# An antibody Fv against a Pseudomonas DUF7693 protein

Our target was a DUF7693 domain-containing protein from Pseudomonas: MSAAPLSSRETCQLFRDIALGIRTLRNLDETPWADALGATMVVGADGWIITLRIHEDGRFHCERCESLDGRVYAFDSSQRYGTDPIELLSTWELARLATLLGEM

The starting antibody Fv had these two chains: VH: QITLKESGPTLVKPTQTLTLTCTVSGFSLTRYSVHWIRQPPGKALEWLGVIKLSGRKKYNAAFMSRLTITKDNSKNQVVLTMNNMDPVDTATYYCARLDNVTGGLDYWGQGTLVTVSS VL: DIQMTQSPSSLSASVGDRVTITCKASQDVKNKLAWYQQKPGKAPKLLIYDATKLQTGVPDRFSGSGYGTDFTFTISSLQPEDIATYFCQQSKGSTSTFGQGTKLEIK

Folding the sequences together gives this model.
Amino acid sequence: MSAAPLSSRETCQLFRDIALGIRTLRNLDETPWADALGATMVVGADGWIITLRIHEDGRFHCERCESLDGRVYAFDSSQRYGTDPIELLSTWELARLATLLGEM
Amino acid sequence: QITLKESGPTLVKPTQTLTLTCTVSGFSLTRYSVHWIRQPPGKALEWLGVIKLSGRKKYNAAFMSRLTITKDNSKNQVVLTMNNMDPVDTATYYCARLDNVTGGLDYWGQGTLVTVSS
Amino acid sequence: DIQMTQSPSSLSASVGDRVTITCKASQDVKNKLAWYQQKPGKAPKLLIYDATKLQTGVPDRFSGSGYGTDFTFTISSLQPEDIATYFCQQSKGSTSTFGQGTKLEIK
Repeated sequence: MSAAPLSSRETCQLFRDIALGIRTLRNLDETPWADALGATMVVGADGWIITLRIHEDGRFHCERCESLDGRVYAFDSSQRYGTDPIELLSTWELARLATLLGEM
Repeated sequence: QITLKESGPTLVKPTQTLTLTCTVSGFSLTRYSVHWIRQPPGKALEWLGVIKLSGRKKYNAAFMSRLTITKDNSKNQVVLTMNNMDPVDTATYYCARLDNVTGGLDYWGQGTLVTVSS
Repeated sequence: DIQMTQSPSSLSASVGDRVTITCKASQDVKNKLAWYQQKPGKAPKLLIYDATKLQTGVPDRFSGSGYGTDFTFTISSLQPEDIATYFCQQSKGSTSTFGQGTKLEIK
């Protein structure tokens, strides 16, 4: 039973839910934000597993997202159209998400 | 069905090294952290340490010098090694899974009693 | 290191009584506090997480409250099967500490 890959829009909705407080972030690997600059941070939201790439300037993108049922979104820098779920967020949603991550 | 089971020696002499294996089933060690906790007879639970999904480890400072936790994701095994055992280390040793939703230890092994005696 | 002081150390109550157990943390642990039930000869069972939230399958007579340093665990109407030792656990940060436990007996 192979489900379709996790879409960018589905993954964006997960991040929206986090920003709205509907889903709670947990730092699964307990890497604080400061230690994740230039590296990755692994977080959970209601059992979903999210790998974020954190750039040295504090911008981030979703490198990988894995749902409970095993569907996967994976960032592919070779794709021409913007499918990064983080780029699909509103300014408020992104700012809220960044605040939550910075508190980790 | 999620299970954890501790296995290893039940009797260890002072100064010897204890090695316990936690074998897990029903979940992947690439997705969940596993903790080790012990309980001396009739006493409180004592947290020993954790191996996280990435393989990163944290230990209780009181045991840090003699405690090692490792895992083999493909064998579904987490291994506790504790050097220089002493009679005060006599306890039931548990492994437990950290739940990603609740942040609590939701599944525990049955525990194994390790007696340290000369 | 964050110390957890649990009280009382033991408690005897009748079926139907309201039972209250407290934990005090030596430092602010926010809501990172869990409560466990341990029956004799068994591993602990998670009852409450994030200080106030009920684990799936746990009866609603169990509840938790508190934030920061002072936490309370309550059994609203004690049942015979609630005989156990109860532990709090803080999990702020990457290390963890359990309280000393409260042994609950039925009169």

The site combined strand residues V42, I49, E66 and S67 with nearby loops, including the stretch from R26 to P32. Target residues go without a prefix here, while H: and L: mark the binder's heavy and light chains, each numbered sequentially. Every structure and outcome I describe was computed, and none was checked by experiment.

At the start, CDR-H1 met the strands, CDR-H2 lay along L28 to T31, and CDR-H3 touched L28 and R26. The light chain also faced R26. Each candidate made one substitution in the best design so far, the current lead, and was compared with it.

## The heavy-chain loops

Let's begin with R to W at position H:31, which came out far behind in the prediction. H:R31 had rested against I49 and E66, forming a salt bridge with the latter. The tryptophan version had no reliable modelled arrangement, so I can only suggest that its rigid rings fitted poorly against the strands. The starting design stayed in front.

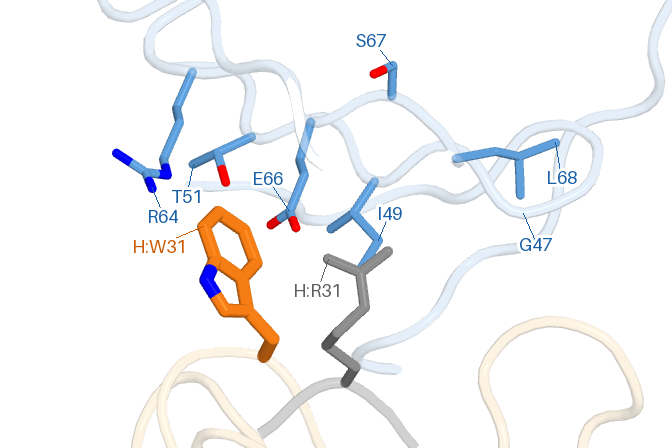
R to W at position H:31, with the old side chain in gray, the new one in orange, and target residues including I49 and E66 in blue. Only one of the repeated predictions is pictured each time, with dashes for its possible hydrogen bonds; the description keeps to bonds found in a majority of the models.

With S to T at position H:54, predicted affinity was higher, and this candidate became the current lead. Threonine kept the serine's hydrogen bond to D29 and added packing against that residue, as did nearby H:R56. The extra methyl group probably filled a little space while leaving the hydroxyl free to do its job.

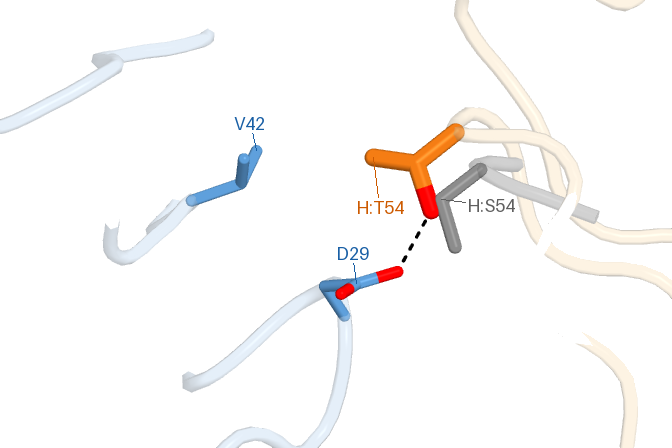
S to T at position H:54, beside target D29 and V42.

In CDR-H3, T to Y at position H:102 was predicted to be very damaging and was dropped. Both residues hydrogen-bonded to R26 through their own backbone, so the contacts did not explain the loss. The aromatic ring may have been hard for the loop to accommodate.

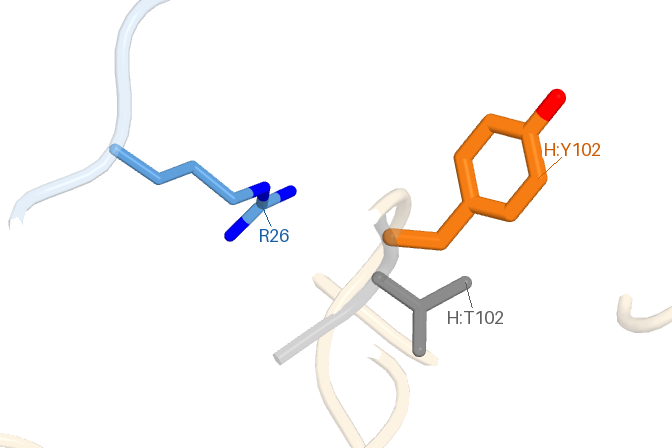
T to Y at position H:102, with target R26.

The candidate with L to F at position H:53 fell far behind in the prediction. Leucine had nestled against L28 and I49, a small hydrophobic patch spanning loop and strand. Phenylalanine gave no dependable picture of binding. Although it is hydrophobic too, its broad, flat ring presumably had an unsuitable shape, and leucine stayed.

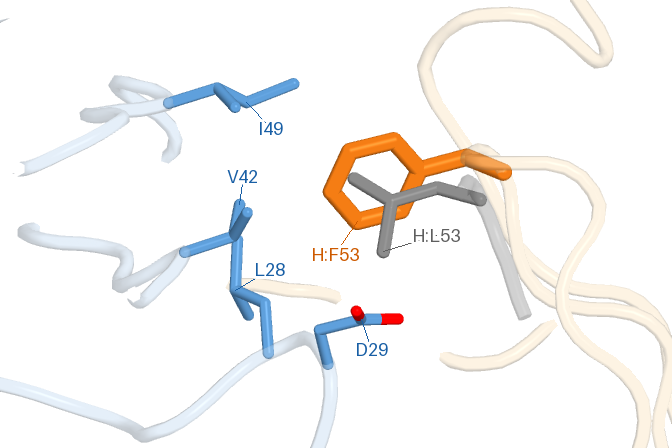
L to F at position H:53, among target L28, D29, V42 and I49.

R to N at position H:56 was predicted to be tolerated, with no clear gain, so the current lead kept arginine. Asparagine still lay against D29 but replaced the salt bridge with a hydrogen bond. The bond to T31 disappeared, as did the packing of H:K52 against E30. A neutral polar partner for D29 seemed sufficient here.

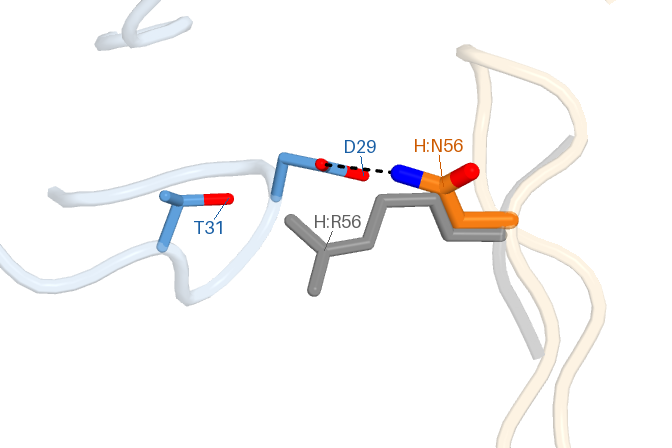
R to N at position H:56, near target D29 and T31.

## Around target R26 and L28

On the light chain, D to M at position L:50 left predicted affinity much lower, and aspartate was retained. Its salt bridge with R26 had no replacement, since methionine made no lasting contact with the target. Notice that H:V101 and H:T102 also lost their backbone hydrogen bonds to R26. I would infer that the carboxylate held this arginine where CDR-H3 could reach it.

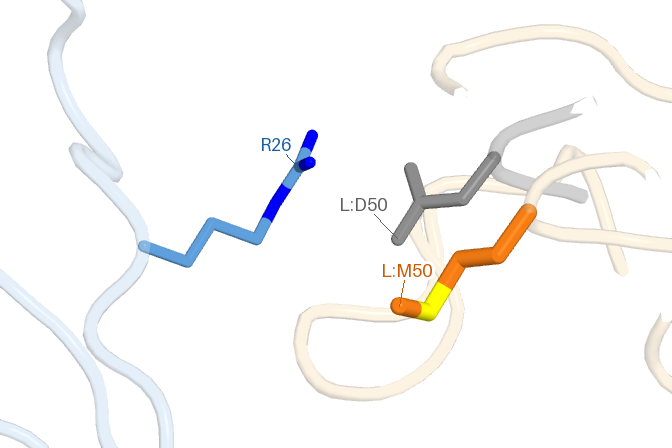
D to M at position L:50, with target R26.

T to Q at position H:102 came out behind in the prediction and was set aside. The backbone bond to R26 survived, although H:K52 no longer rested against E30. Taken with the larger penalty for tyrosine, this suggested that the loop preferred a compact residue such as threonine.

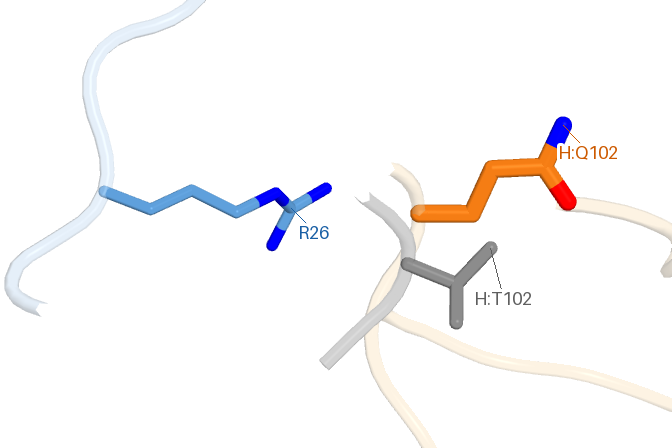
T to Q at position H:102, beside target R26.

Next came N to D at position H:100, predicted to be severely damaging. Asparagine had sat against L28, whereas the aspartate candidate could not be placed with confidence. The two side chains are nearly the same size, so a plausible cause was the cost of bringing a negative charge against a hydrophobic surface.

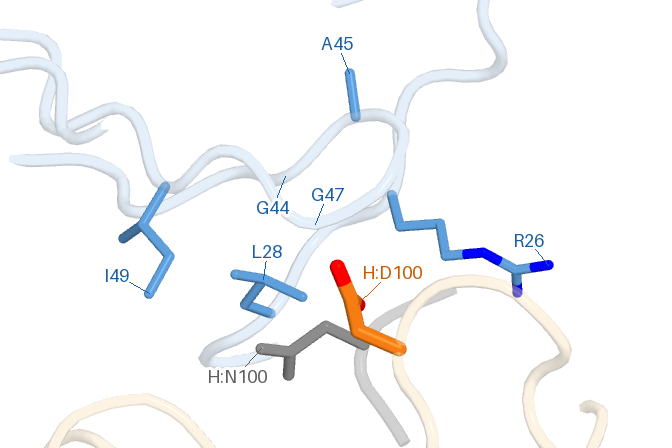
N to D at position H:100, with target residues including R26, L28 and I49.

For N to W at position H:100, predicted affinity was far lower, which left asparagine in the current lead. Tryptophan reached beyond L28 to R26, G44 and G47. Elsewhere, however, packing was lost between H:R31 and E66, H:K52 and E30, and H:V101 and D46. The large ring apparently gained its local contacts by disturbing the wider fit.

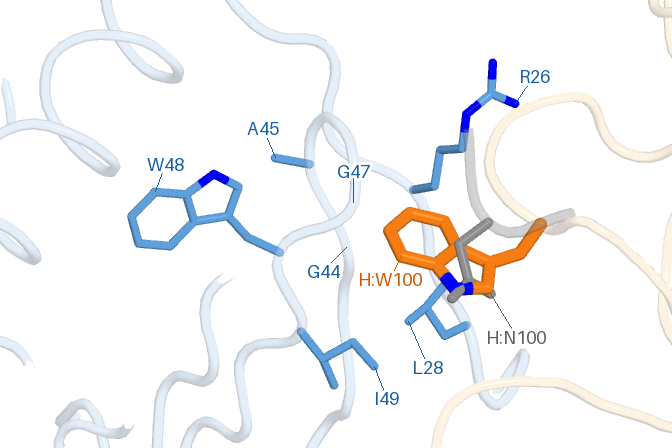
N to W at position H:100, with target residues including R26, L28, G44 and G47.

## From the strands across to R26

Back in CDR-H1, R to S at position H:31 came out about level in the prediction and was not adopted. Serine only grazed I49 and E66, giving up arginine's packing, its salt bridge and its hydrogen bond to the G47 backbone. H:K52 also lost its packing against E30. The salt bridge thus looked dispensable, making bulk or shape the likelier problem with tryptophan at this position.

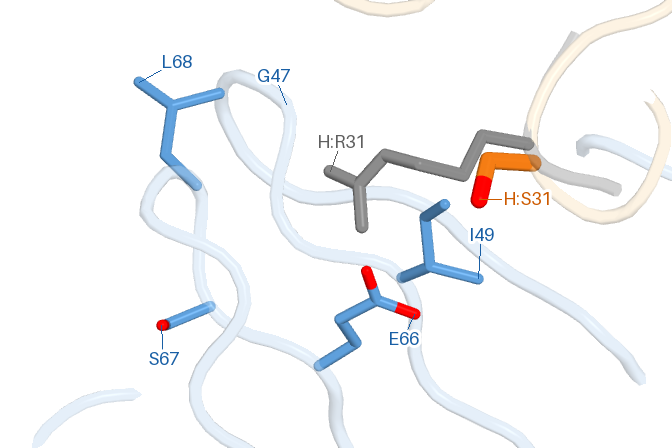
R to S at position H:31, near target G47, I49 and E66.

G to Q at position H:103 was predicted to be advantageous and joined H:T54 in the current lead. Glycine had scarcely reached R26, but glutamine lay against it. Arginine offers a long surface as well as a charge, and covering that surface seemingly outweighed the accompanying loss of the backbone hydrogen bond from H:T102 to R26.

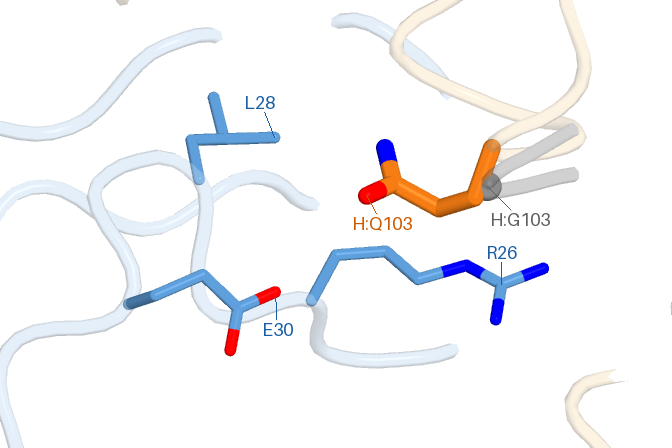
G to Q at position H:103, with target R26, L28 and E30.

The substitution of L to V at position H:53 lowered predicted affinity sharply and was discarded. Where leucine had contacted both L28 and I49, valine produced no trustworthy binding geometry. It may have been too short to span the patch. With both a smaller and a larger hydrophobic residue faring badly, leucine's particular shape appeared to matter.

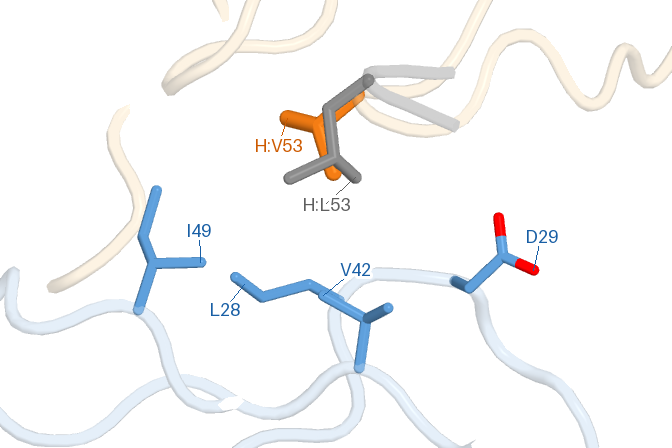
L to V at position H:53, among target L28, D29, V42 and I49.

T to Y at position H:102 then came up again, now beside H:Q103, and finished far behind in the prediction. In this background threonine only brushed R26, and tyrosine held no consistent target contact. Threonine stayed, and its value may have lain in supporting the shape of the loop.

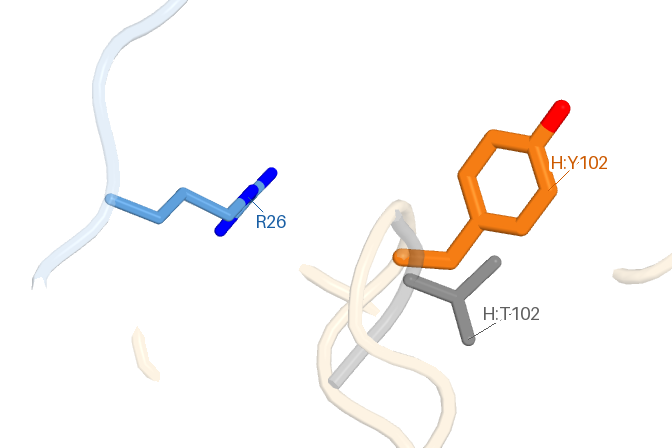
T to Y at position H:102, shown with target R26.

## The acidic loop and the light chain

In CDR-L3, G to R at position L:93 left predicted affinity essentially unchanged, so glycine remained. You might expect arginine to pair with E30, but no salt bridge formed. Glycine had made glancing contact with E30, and arginine merely skimmed E30 and P32, as one would expect at the rim of an interface.

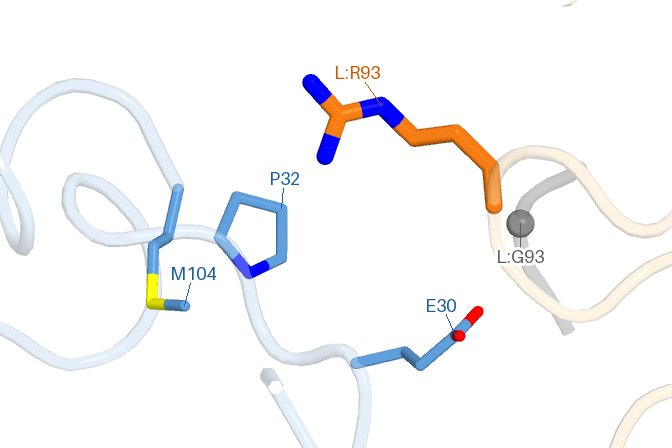
G to R at position L:93, near target E30, P32 and M104.

Next door, S to G at position L:94 came out ahead in the prediction and was carried forward. Serine had pressed against E30, which glycine hardly touched, and H:K52 lost its hydrogen bond to the D29 backbone. Those losses did not account for the gain. Glycine might have eased crowding or let the loop bend more comfortably.

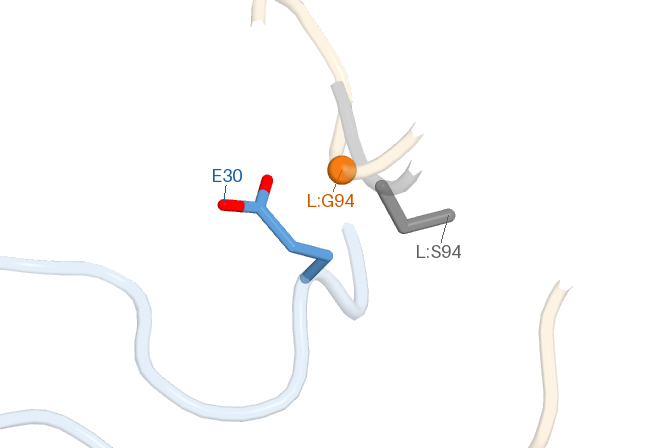
S to G at position L:94, beside target E30.

K to H at position H:52 raised predicted affinity, and this candidate took over as the current lead. By then, lysine had only been leaning against D29 and E30. Histidine kept the D29 packing and restored the hydrogen bond to its backbone. H:L53 gained packing against D29, while H:R56 lost it and H:R31 lost its packing against E66. The compact ring probably presented a hydrogen-bonding group more precisely than flexible lysine.

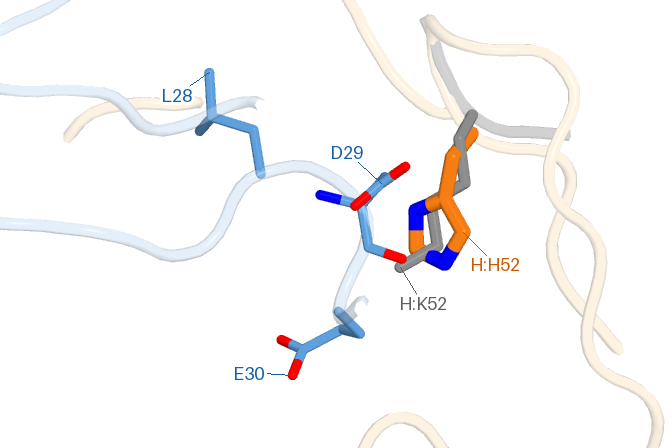
K to H at position H:52, with target L28, D29 and E30.

In the framework, Y to F at position L:49 was predicted to be neutral, and the current lead kept tyrosine. Either ring made only faint contact with R26, so the hydroxyl seemed to contribute little. H:R31 regained its packing against E66 without any evident benefit.

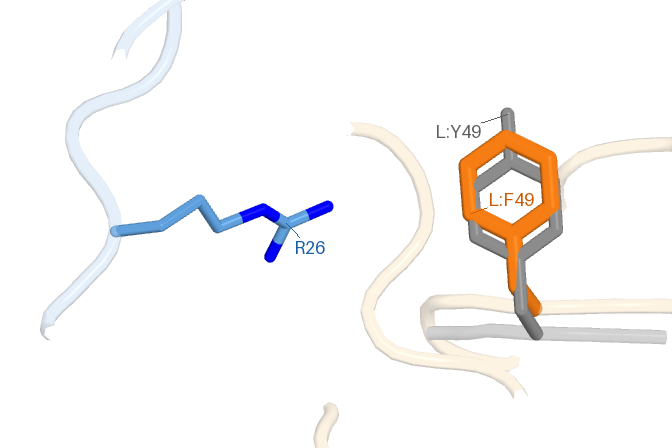
Y to F at position L:49, near target R26.

## The whole interface

The best design overall combined H:H52, H:T54, H:Q103 and L:G94. It came out far ahead of the start in the prediction, with a confidently modelled interface.

Its sequences were: VH: QITLKESGPTLVKPTQTLTLTCTVSGFSLTRYSVHWIRQPPGKALEWLGVIHLTGRKKYNAAFMSRLTITKDNSKNQVVLTMNNMDPVDTATYYCARLDNVTQGLDYWGQGTLVTVSS VL: DIQMTQSPSSLSASVGDRVTITCKASQDVKNKLAWYQQKPGKAPKLLIYDATKLQTGVPDRFSGSGYGTDFTFTISSLQPEDIATYFCQQSKGGTSTFGQGTKLEIK

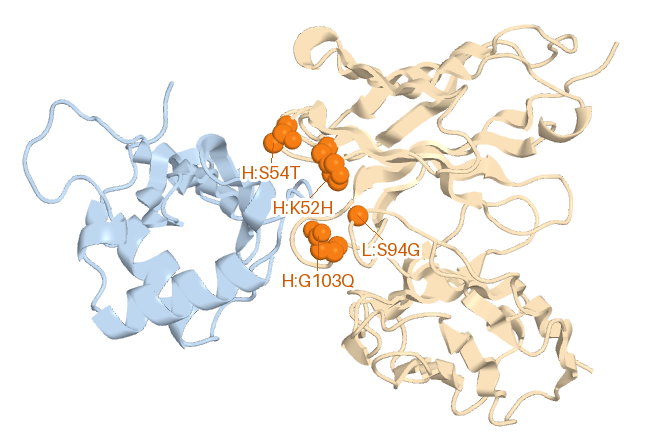
The final complex, with the target in pale blue, the binder in pale orange, and side chains that differ from the start as orange spheres.

So what did this target want from a binder? Around R26, the predictions favored an acidic partner at L:50, a backbone hydrogen bond from H:V101, and glutamine at H:103 to lie against the arginine. At the hydrophobic patch, they favored leucine at H:53 across L28 and I49, with small, neutral asparagine at H:100 beside L28. Around D29, they preferred compact residues that could both pack and hydrogen-bond, namely histidine at H:52 and threonine at H:54. Threonine at H:102 and glycine at L:94 were favored despite little direct contact.

The predictions were more relaxed about positive charge, accepting serine at H:31 and asparagine at H:56 and giving no reward for arginine at L:93. What they argued against was a bulky aromatic at H:31, H:53, H:100 or H:102, a shorter side chain at H:53, a longer one at H:102, a negative charge at H:100, and the loss of the acid at L:50.